# Single changes in a minibinder against dTDP-4-dehydrorhamnose 3,5-epimerase

The target was a bacterial dTDP-4-dehydrorhamnose 3,5-epimerase.

Target sequence: MQVIDQAIPAVKLVIPKRHGDARGWFSETYRADILAAHGVEDRFIQDNQSFSAQQGTVRGLHFQRHPFAQAKLIRVLAGAILDVAVDLRRDSPTYGRHVAVRLDASDGHQLYVPIGFGHGFCTLEPDTMVAYKVAGGVYSPEHDGNLLWNDPDLGIDWPVTEAEAQLSEKDKVAPRFADLPPLF

Starting binder: GRKEEIEELAKMDKEEAYEKMKKIGIKNANALFDLMYESFKNGEEEEFKAFLKFYKKFRIKNRLYGFIAKAKKEGKKEKAKEIFEEVLK

In silico complex, binder last:
């Protein structure tokens, strides 16, 4: 298992090894000991899964406020996504910047998104299934927070326009970056 | 530098400015930030002030928190705050 700092070093690309032969492969998709050796010491306490029928489905950008702030470890079980993490840590030299990484089922790459980041993705294939582990706070609707996915102040290069994207109503009307209070 | 270009962008509305910005080779908000920080780092004070006025006009103040944190990491926090107080009043 490799763990690779992204342009924002707190965000990690995680590459599990696949042990292959003529039948297929076996992979240890989560190793807490290896992740801890790279500074990912979160105790993951909840697993979530989503299914998105249409390509160009956008979910995000989402976070939870303290004390239910979440870290996430994202992987794709079927299909592919552009996975995006936005730095919402007010005292960070990369505040308001983002990491965008393709994740797909064929390579098994994962993205670690720490507490203090907004998270979202856009599906790149139909019938895309995403699984992710959560650390910190469990799902708490009272602490749920949103950030507008295509706010030009973020500069995220999404593979779809607003007209093309399939979005929830909540994600369509999320707050802009300029209007966010101090969160992290 | 890019002082005159940024000053012209600041005369537009925000959406028009972002679209024009792409046409003159500033791909997105992050590219704009990087140019601003480079002007500050290189001591190009008039160009840097032009970027700050753009940020003030379009209310992109949240990005300036990241700027201050970066300047602090590089030992230039007080210089940055001095100029911010002059321009962003």
């Amino acid at each position: 298992m490799q763990v690779i700092d992204q342009a924002i070093p707190a965000v990690k690309l995680v590459i599990p090894k696949r042990h292959g032969d003529a039948r297929g492969w076996f992979s240890e998709t989560y190793r807490a000991d290896i992740l801890a050796a790279h500074g990912v010491e979160d105790r993951f306490i909840q697993d979530n899964q989503s299914f998105s029928a249409q390509q160009g489905t956008v979910r995000g950008l989402h976070f939870q406020r303290h004390p239910f702030a979440q870290a996430k470890l994202i992987r794709v079980l079927a299909g592919a996504i552009l996975d995006v993490a936005v730095d919402l840590r007010r005292d960070s030299p990369t505040y308001g910047r983002h990491v965008a990484v393709r994740l797909d089922a064929s390579d098994g790459h994962q993205l670690y998104v720490p507490i203090g980041f907004g998270h979202g993705f856009c599906t790149l294939e139909p019938d895309t299934m995403v699984a992710y582990k959560v650390a910190g706070g469990v799902y708490s609707p009272e602490h749920d927070g949103n950030l507008l996915w295509n706010d030009p102040d973020l500069g995220i290069d999404w593979p779809v326009t607003e007209a093309e994207a399939q979005l929830s109503e909540k994600d369509k009307v999320a707050p802009r970056f300029a209007d966010l209070p101090p969160l992290f | 530098g890019r002082k005159e270009e940024i000053e012209e962008l600041a005369k537009m509305d925000k959406e028009e400015a972002y679209e024009k910005m792409k046409k003159i080779g500033i791909k997105n908000a992050n590219a704009l930030f990087d140019l601003m920080y480079e002007s500050f780092k290189n001591g190009e004070e008039e160009e840097f002030k032009a970027f700050l006025k753009f940020y003030k006009k379009f209310r992109i103040k949240n990005r300036l928190y990241g700027f201050i944190a970066k300047a602090k990491k590089e030992g230039k926090k007080e210089k940055a705050k001095e100029i911010f107080e002059e321009v962003l009043k």

All structures and changes in binding described here were predicted by computation, and none was measured.

1. N30Y, in binder helix 3, ranked far worse than the starting design, which remained the reference. N30 had rested against target R97 and hydrogen-bonded to the backbone of target L154. The variant could not be placed reliably on the target, perhaps because an aromatic ring could not reproduce the short amide's fit.

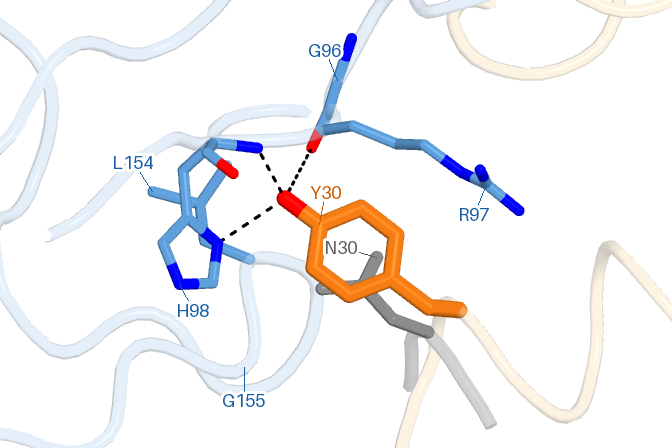
N30Y near target R97 and L154, with the old side chain in gray, the new one in orange and target residues in blue. Here and below, any dashes link polar atoms that lie close in one sampled model; the description keeps to bonds found in a majority of the models.

2. The Y65W variant, altered in helix 5, was predicted to bind better and became the reference. Tryptophan kept the tyrosine's contacts with target R90 and Y95 and also reached target P181 and P182, so its broader ring may have helped in this pose. Binder Y18 gained packing against target D153, while binder R63 lost contact with target F177.

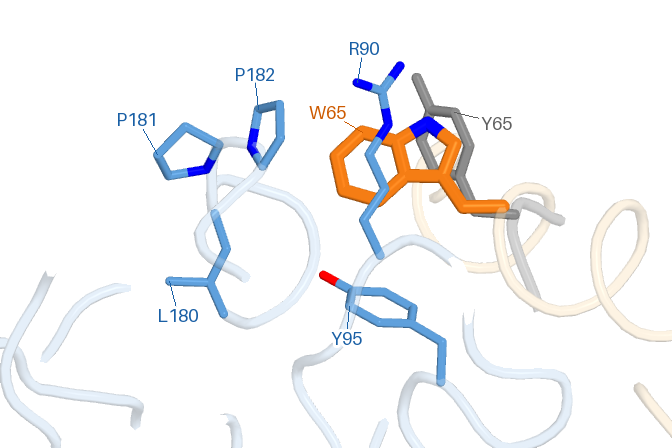
Y65W with target R90, Y95, P181 and P182.

3. R63F, also in helix 5, ranked far worse than the reference. Phenylalanine still touched target G96 and removed a positive charge from beside target R97, but it lost the arginine's hydrogen bond to the target D153 backbone. The binder shifted, and its Y18, A29 and N30 lost contacts at target D153 and L154, suggesting that the arginine had helped to set the pose.

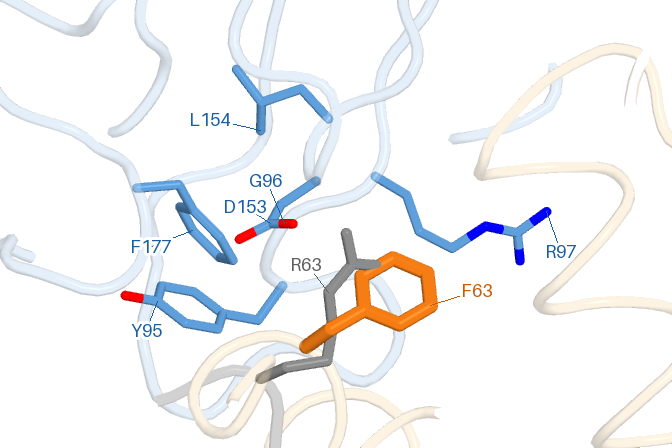
R63F with target G96, R97, D153 and L154.

4. With N30Q, the binder was predicted to bind far worse. The longer amide stayed against target R97 but exchanged the bond to the L154 backbone for packing and hydrogen bonds with target H98. New backbone bonds made by binder N28, N62 and R63 did not compensate. Asparagine's length therefore appeared to matter, probably for its bond to target L154.

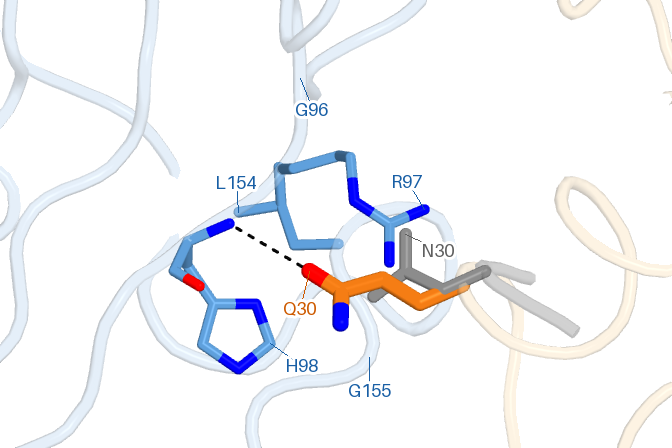
N30Q with target R97, H98 and L154.

5. I60Y, in the loop before helix 5, ranked far worse. Isoleucine had lain against target D153 and F177, whereas the variant gave no dependable model of the complex. A rigid, bulky ring may have been hard to accommodate there.

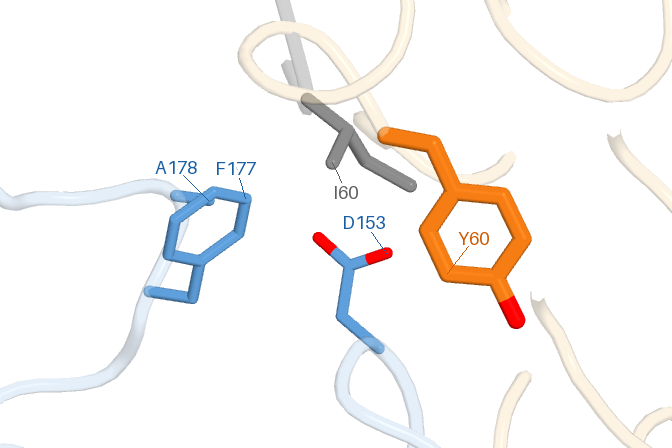
I60Y with target D153, F177 and A178.

6. W65Q ranked about level with the reference, and tryptophan was kept. Glutamine gave up target P181 and P182 but stayed against R90 and Y95, adding hydrogen bonds to target D91 and the R90 backbone. These polar contacts may have offset the lost ring surface.

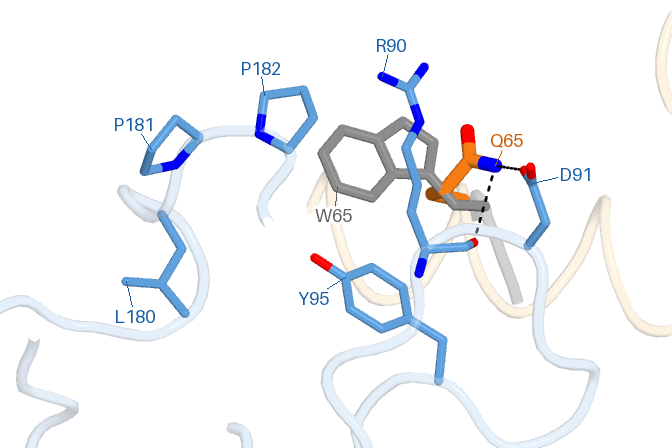
W65Q with target R90, D91, Y95, P181 and P182.

7. The R63L variant was predicted to bind far worse. Leucine touched target G96 and F177, but its hydrocarbon side chain could not donate a hydrogen bond to the target D153 backbone. Binder N30 also lost its bond to target L154, as it had with R63F. Nonpolar packing seemed a poor substitute for the arginine's polar tip.

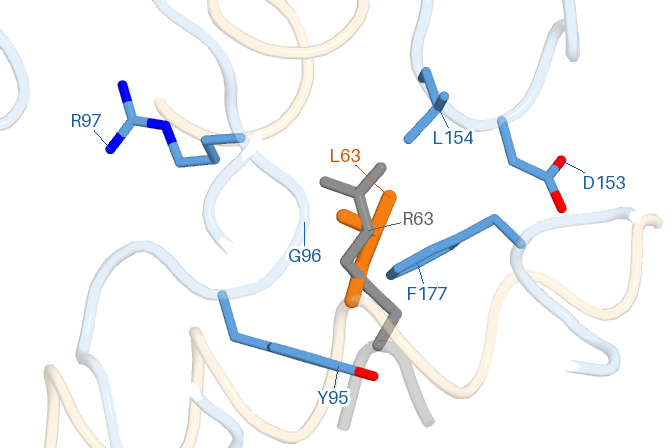
R63L with target G96, D153, L154 and F177.

8. I60M ranked better and joined Y65W in the reference. Methionine only grazed target D153 and lacked the isoleucine's contact with target F177, so its own contacts did not explain the gain. Nearby, binder R63 regained target F177, and binder N62 and W65 bonded to the backbones of target L180 and R90, respectively, though some packing was lost elsewhere. The flexible, unbranched side chain may have let helix 5 settle more favorably.

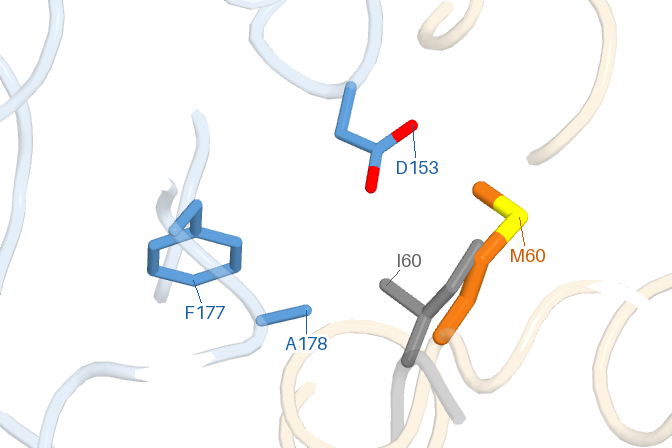
I60M with target D153, F177 and A178.

9. G66Y, in helix 5, ranked far worse than the new reference. Glycine had lightly brushed target P93 and Y95, and with tyrosine no credible binding arrangement emerged. The helix probably passed too close to this target loop to leave room for a large side chain.

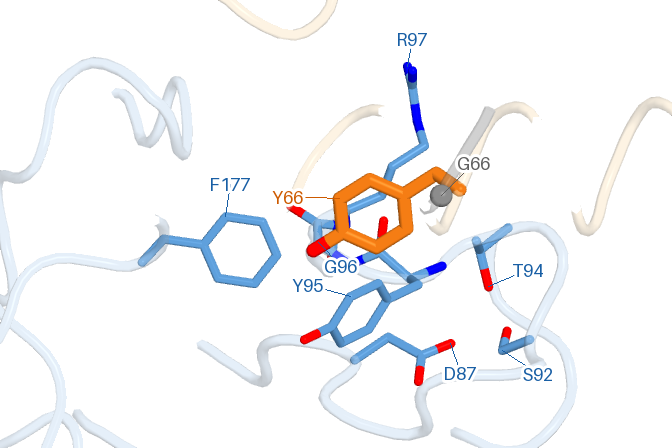
G66Y laid onto the earlier design's pose, with target S92, T94, Y95, G96 and F177.

10. The binder carrying M60G was predicted to bind far worse. Although methionine had made only marginal contact with target D153, removing the side chain left the complex poorly defined. Glycine may have loosened the loop that positioned helix 5.

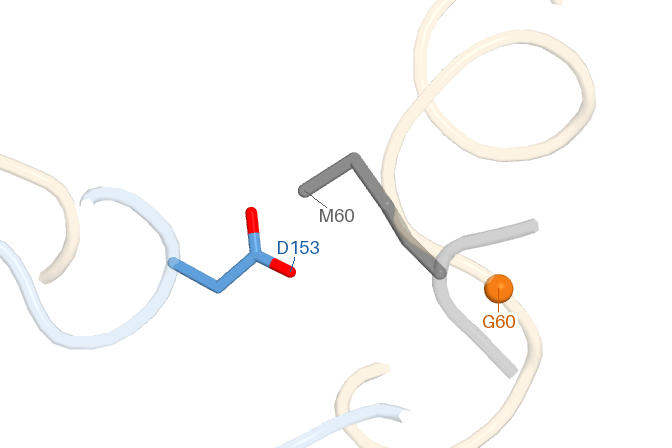
M60G beside target D153.

11. Y18K, in helix 2, ranked far worse. Tyrosine had leaned on target P152 and hydrogen-bonded to target D153. Lysine could in principle have paired with that aspartate, but the variant had no reliable placement. Losing the ring against the proline was a plausible cause.

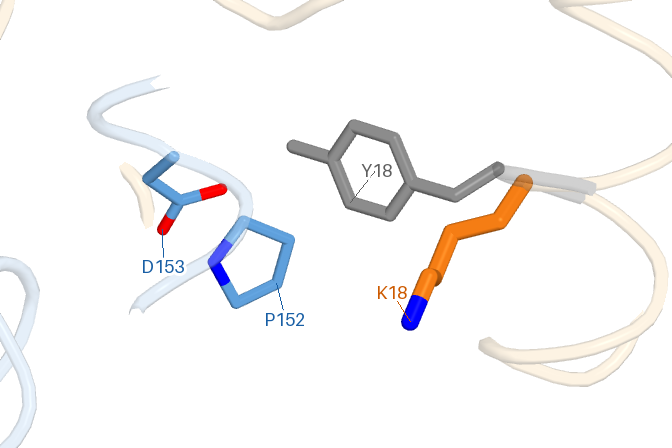
Y18K with target P152 and D153.

12. W65K left the ranking essentially unchanged and was not carried forward. Lysine kept contact with target Y95 but lost both the packing and the backbone bond at target R90, while binder A69 regained target S92. The R90 contacts thus appeared dispensable.

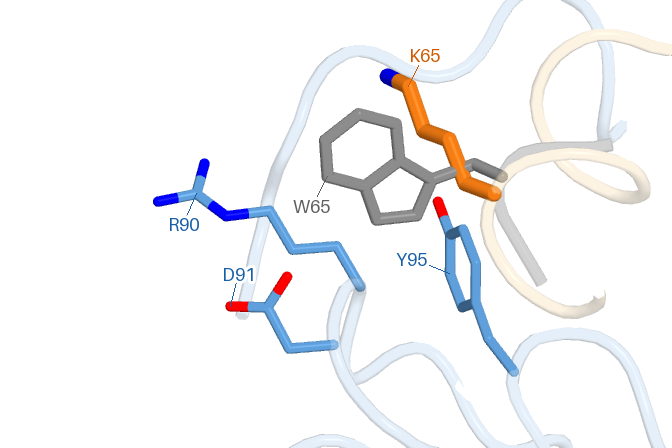
W65K with target R90, D91 and Y95.

13. The R63Q variant was predicted to bind far worse. In the reference, arginine touched target F177 and bonded to the target D153 backbone; with glutamine, the binder's position became uncertain. Glutamine can also donate hydrogen bonds, so it probably lacked the necessary reach or charge.

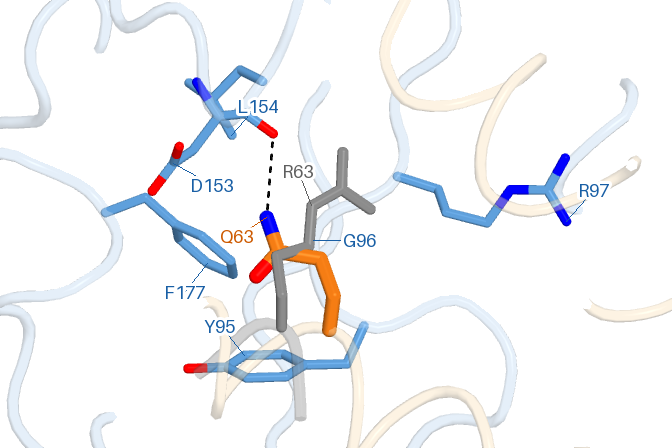
R63Q with target R97, D153 and F177.

14. W65Y, a return to the starting residue, ranked about the same, and W65 stayed. Tyrosine lay against target R90 and Y95 and hydrogen-bonded to the R90 side chain instead of its backbone. Binder R59 gained a salt bridge to target D179, and binder A69 met target S92 and P93. Tryptophan's earlier advantage was no longer evident with M60 present.

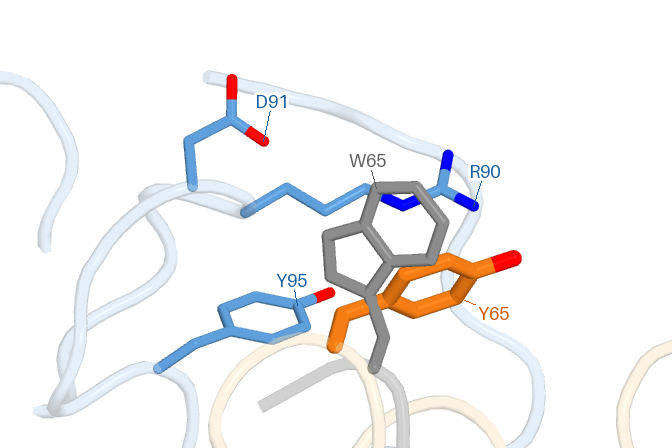
W65Y with target R90, D91 and Y95.

15. With Y18F, the binder was predicted to bind about as well as the reference, which was retained. Phenylalanine preserved the contact with target P152 and lost the hydrogen bond to target D153. Together with Y18K, this suggested that the ring mattered more than the hydroxyl.

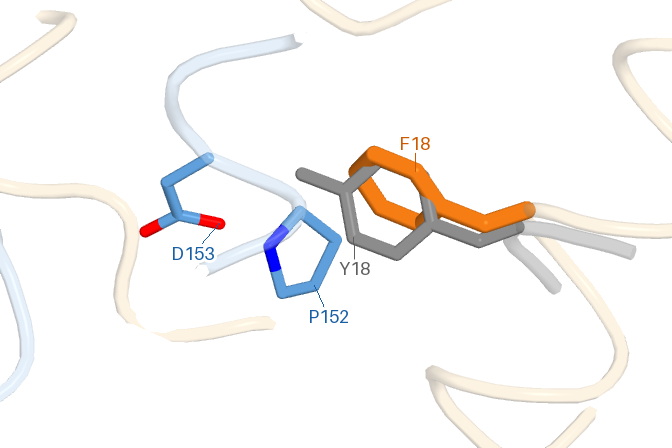
Y18F with target P152 and D153.

16. R63L, now made alongside M60, again ranked far worse. The change removed the side chain that had bonded to the target D153 backbone, and this time no trustworthy pose was found. The apparent need for arginine had persisted through the change in the loop.

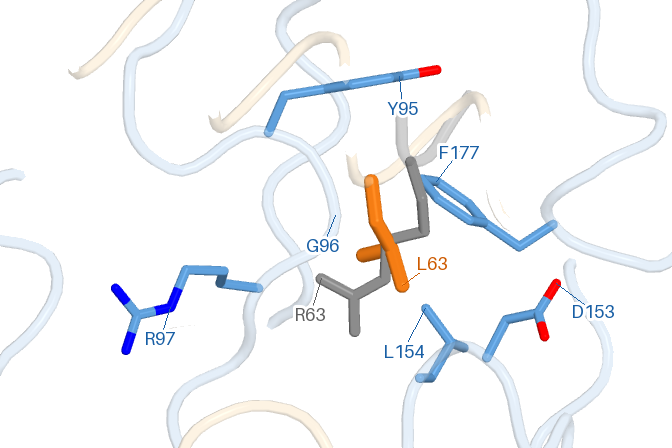
R63L with target R97, D153 and F177.

17. The A69E variant, altered in helix 5, was predicted to bind far worse. Alanine had sat against target D91, and the glutamate variant could not be positioned with confidence. Crowding, repulsion from the aspartate, or both could have been responsible.

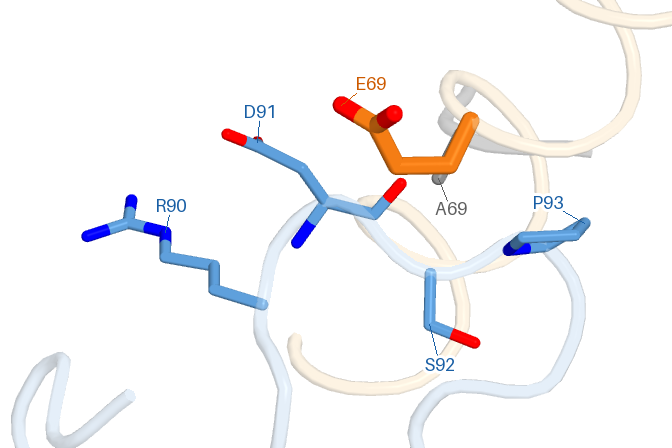
A69E laid onto the earlier design's pose, with target R90, D91, S92 and P93.

The best design was variant 8, which carried Y65W and I60M. It ranked better than the starting binder, and its interface was modelled with confidence.

Final binder: GRKEEIEELAKMDKEEAYEKMKKIGIKNANALFDLMYESFKNGEEEEFKAFLKFYKKFRMKNRLWGFIAKAKKEGKKEKAKEIFEEVLK

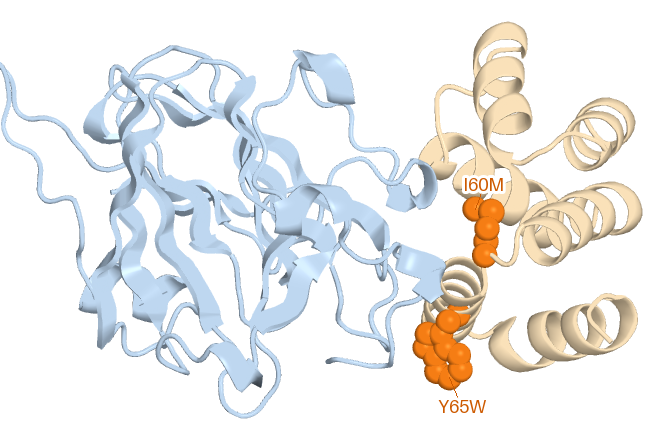
The final complex, with the target in pale blue, the binder in pale orange and the changed side chains, M60 and W65, as orange spheres.

Overall, the predictions favored a binder that hydrogen-bonded to the target backbone at D153 and L154, through arginine at binder position 63 and asparagine at 30. Every replacement tried at either position ranked far worse, even though R63 lay near the like charge of target R97. They also favored an aromatic ring at binder position 18, against target P152, and methionine at 60, which may have acted by supporting the loop. Binder position 65 was tolerant: tryptophan, tyrosine, glutamine and lysine all kept contact with target Y95.

The final interface also included salt bridges from binder K14 to target D153 and from binder D34 to target R97, and bonds from binder N62 to the target backbone at F177 and L180. These positions were never varied, so their importance remained untested.

The predictions disfavored tyrosine or glycine at binder position 60 and lysine at 18. Where helix 5 faced the target loop from D91 to Y95, they favored keeping the small binder residues G66 and A69, and avoiding a bulky ring at the first or an acidic side chain at the second.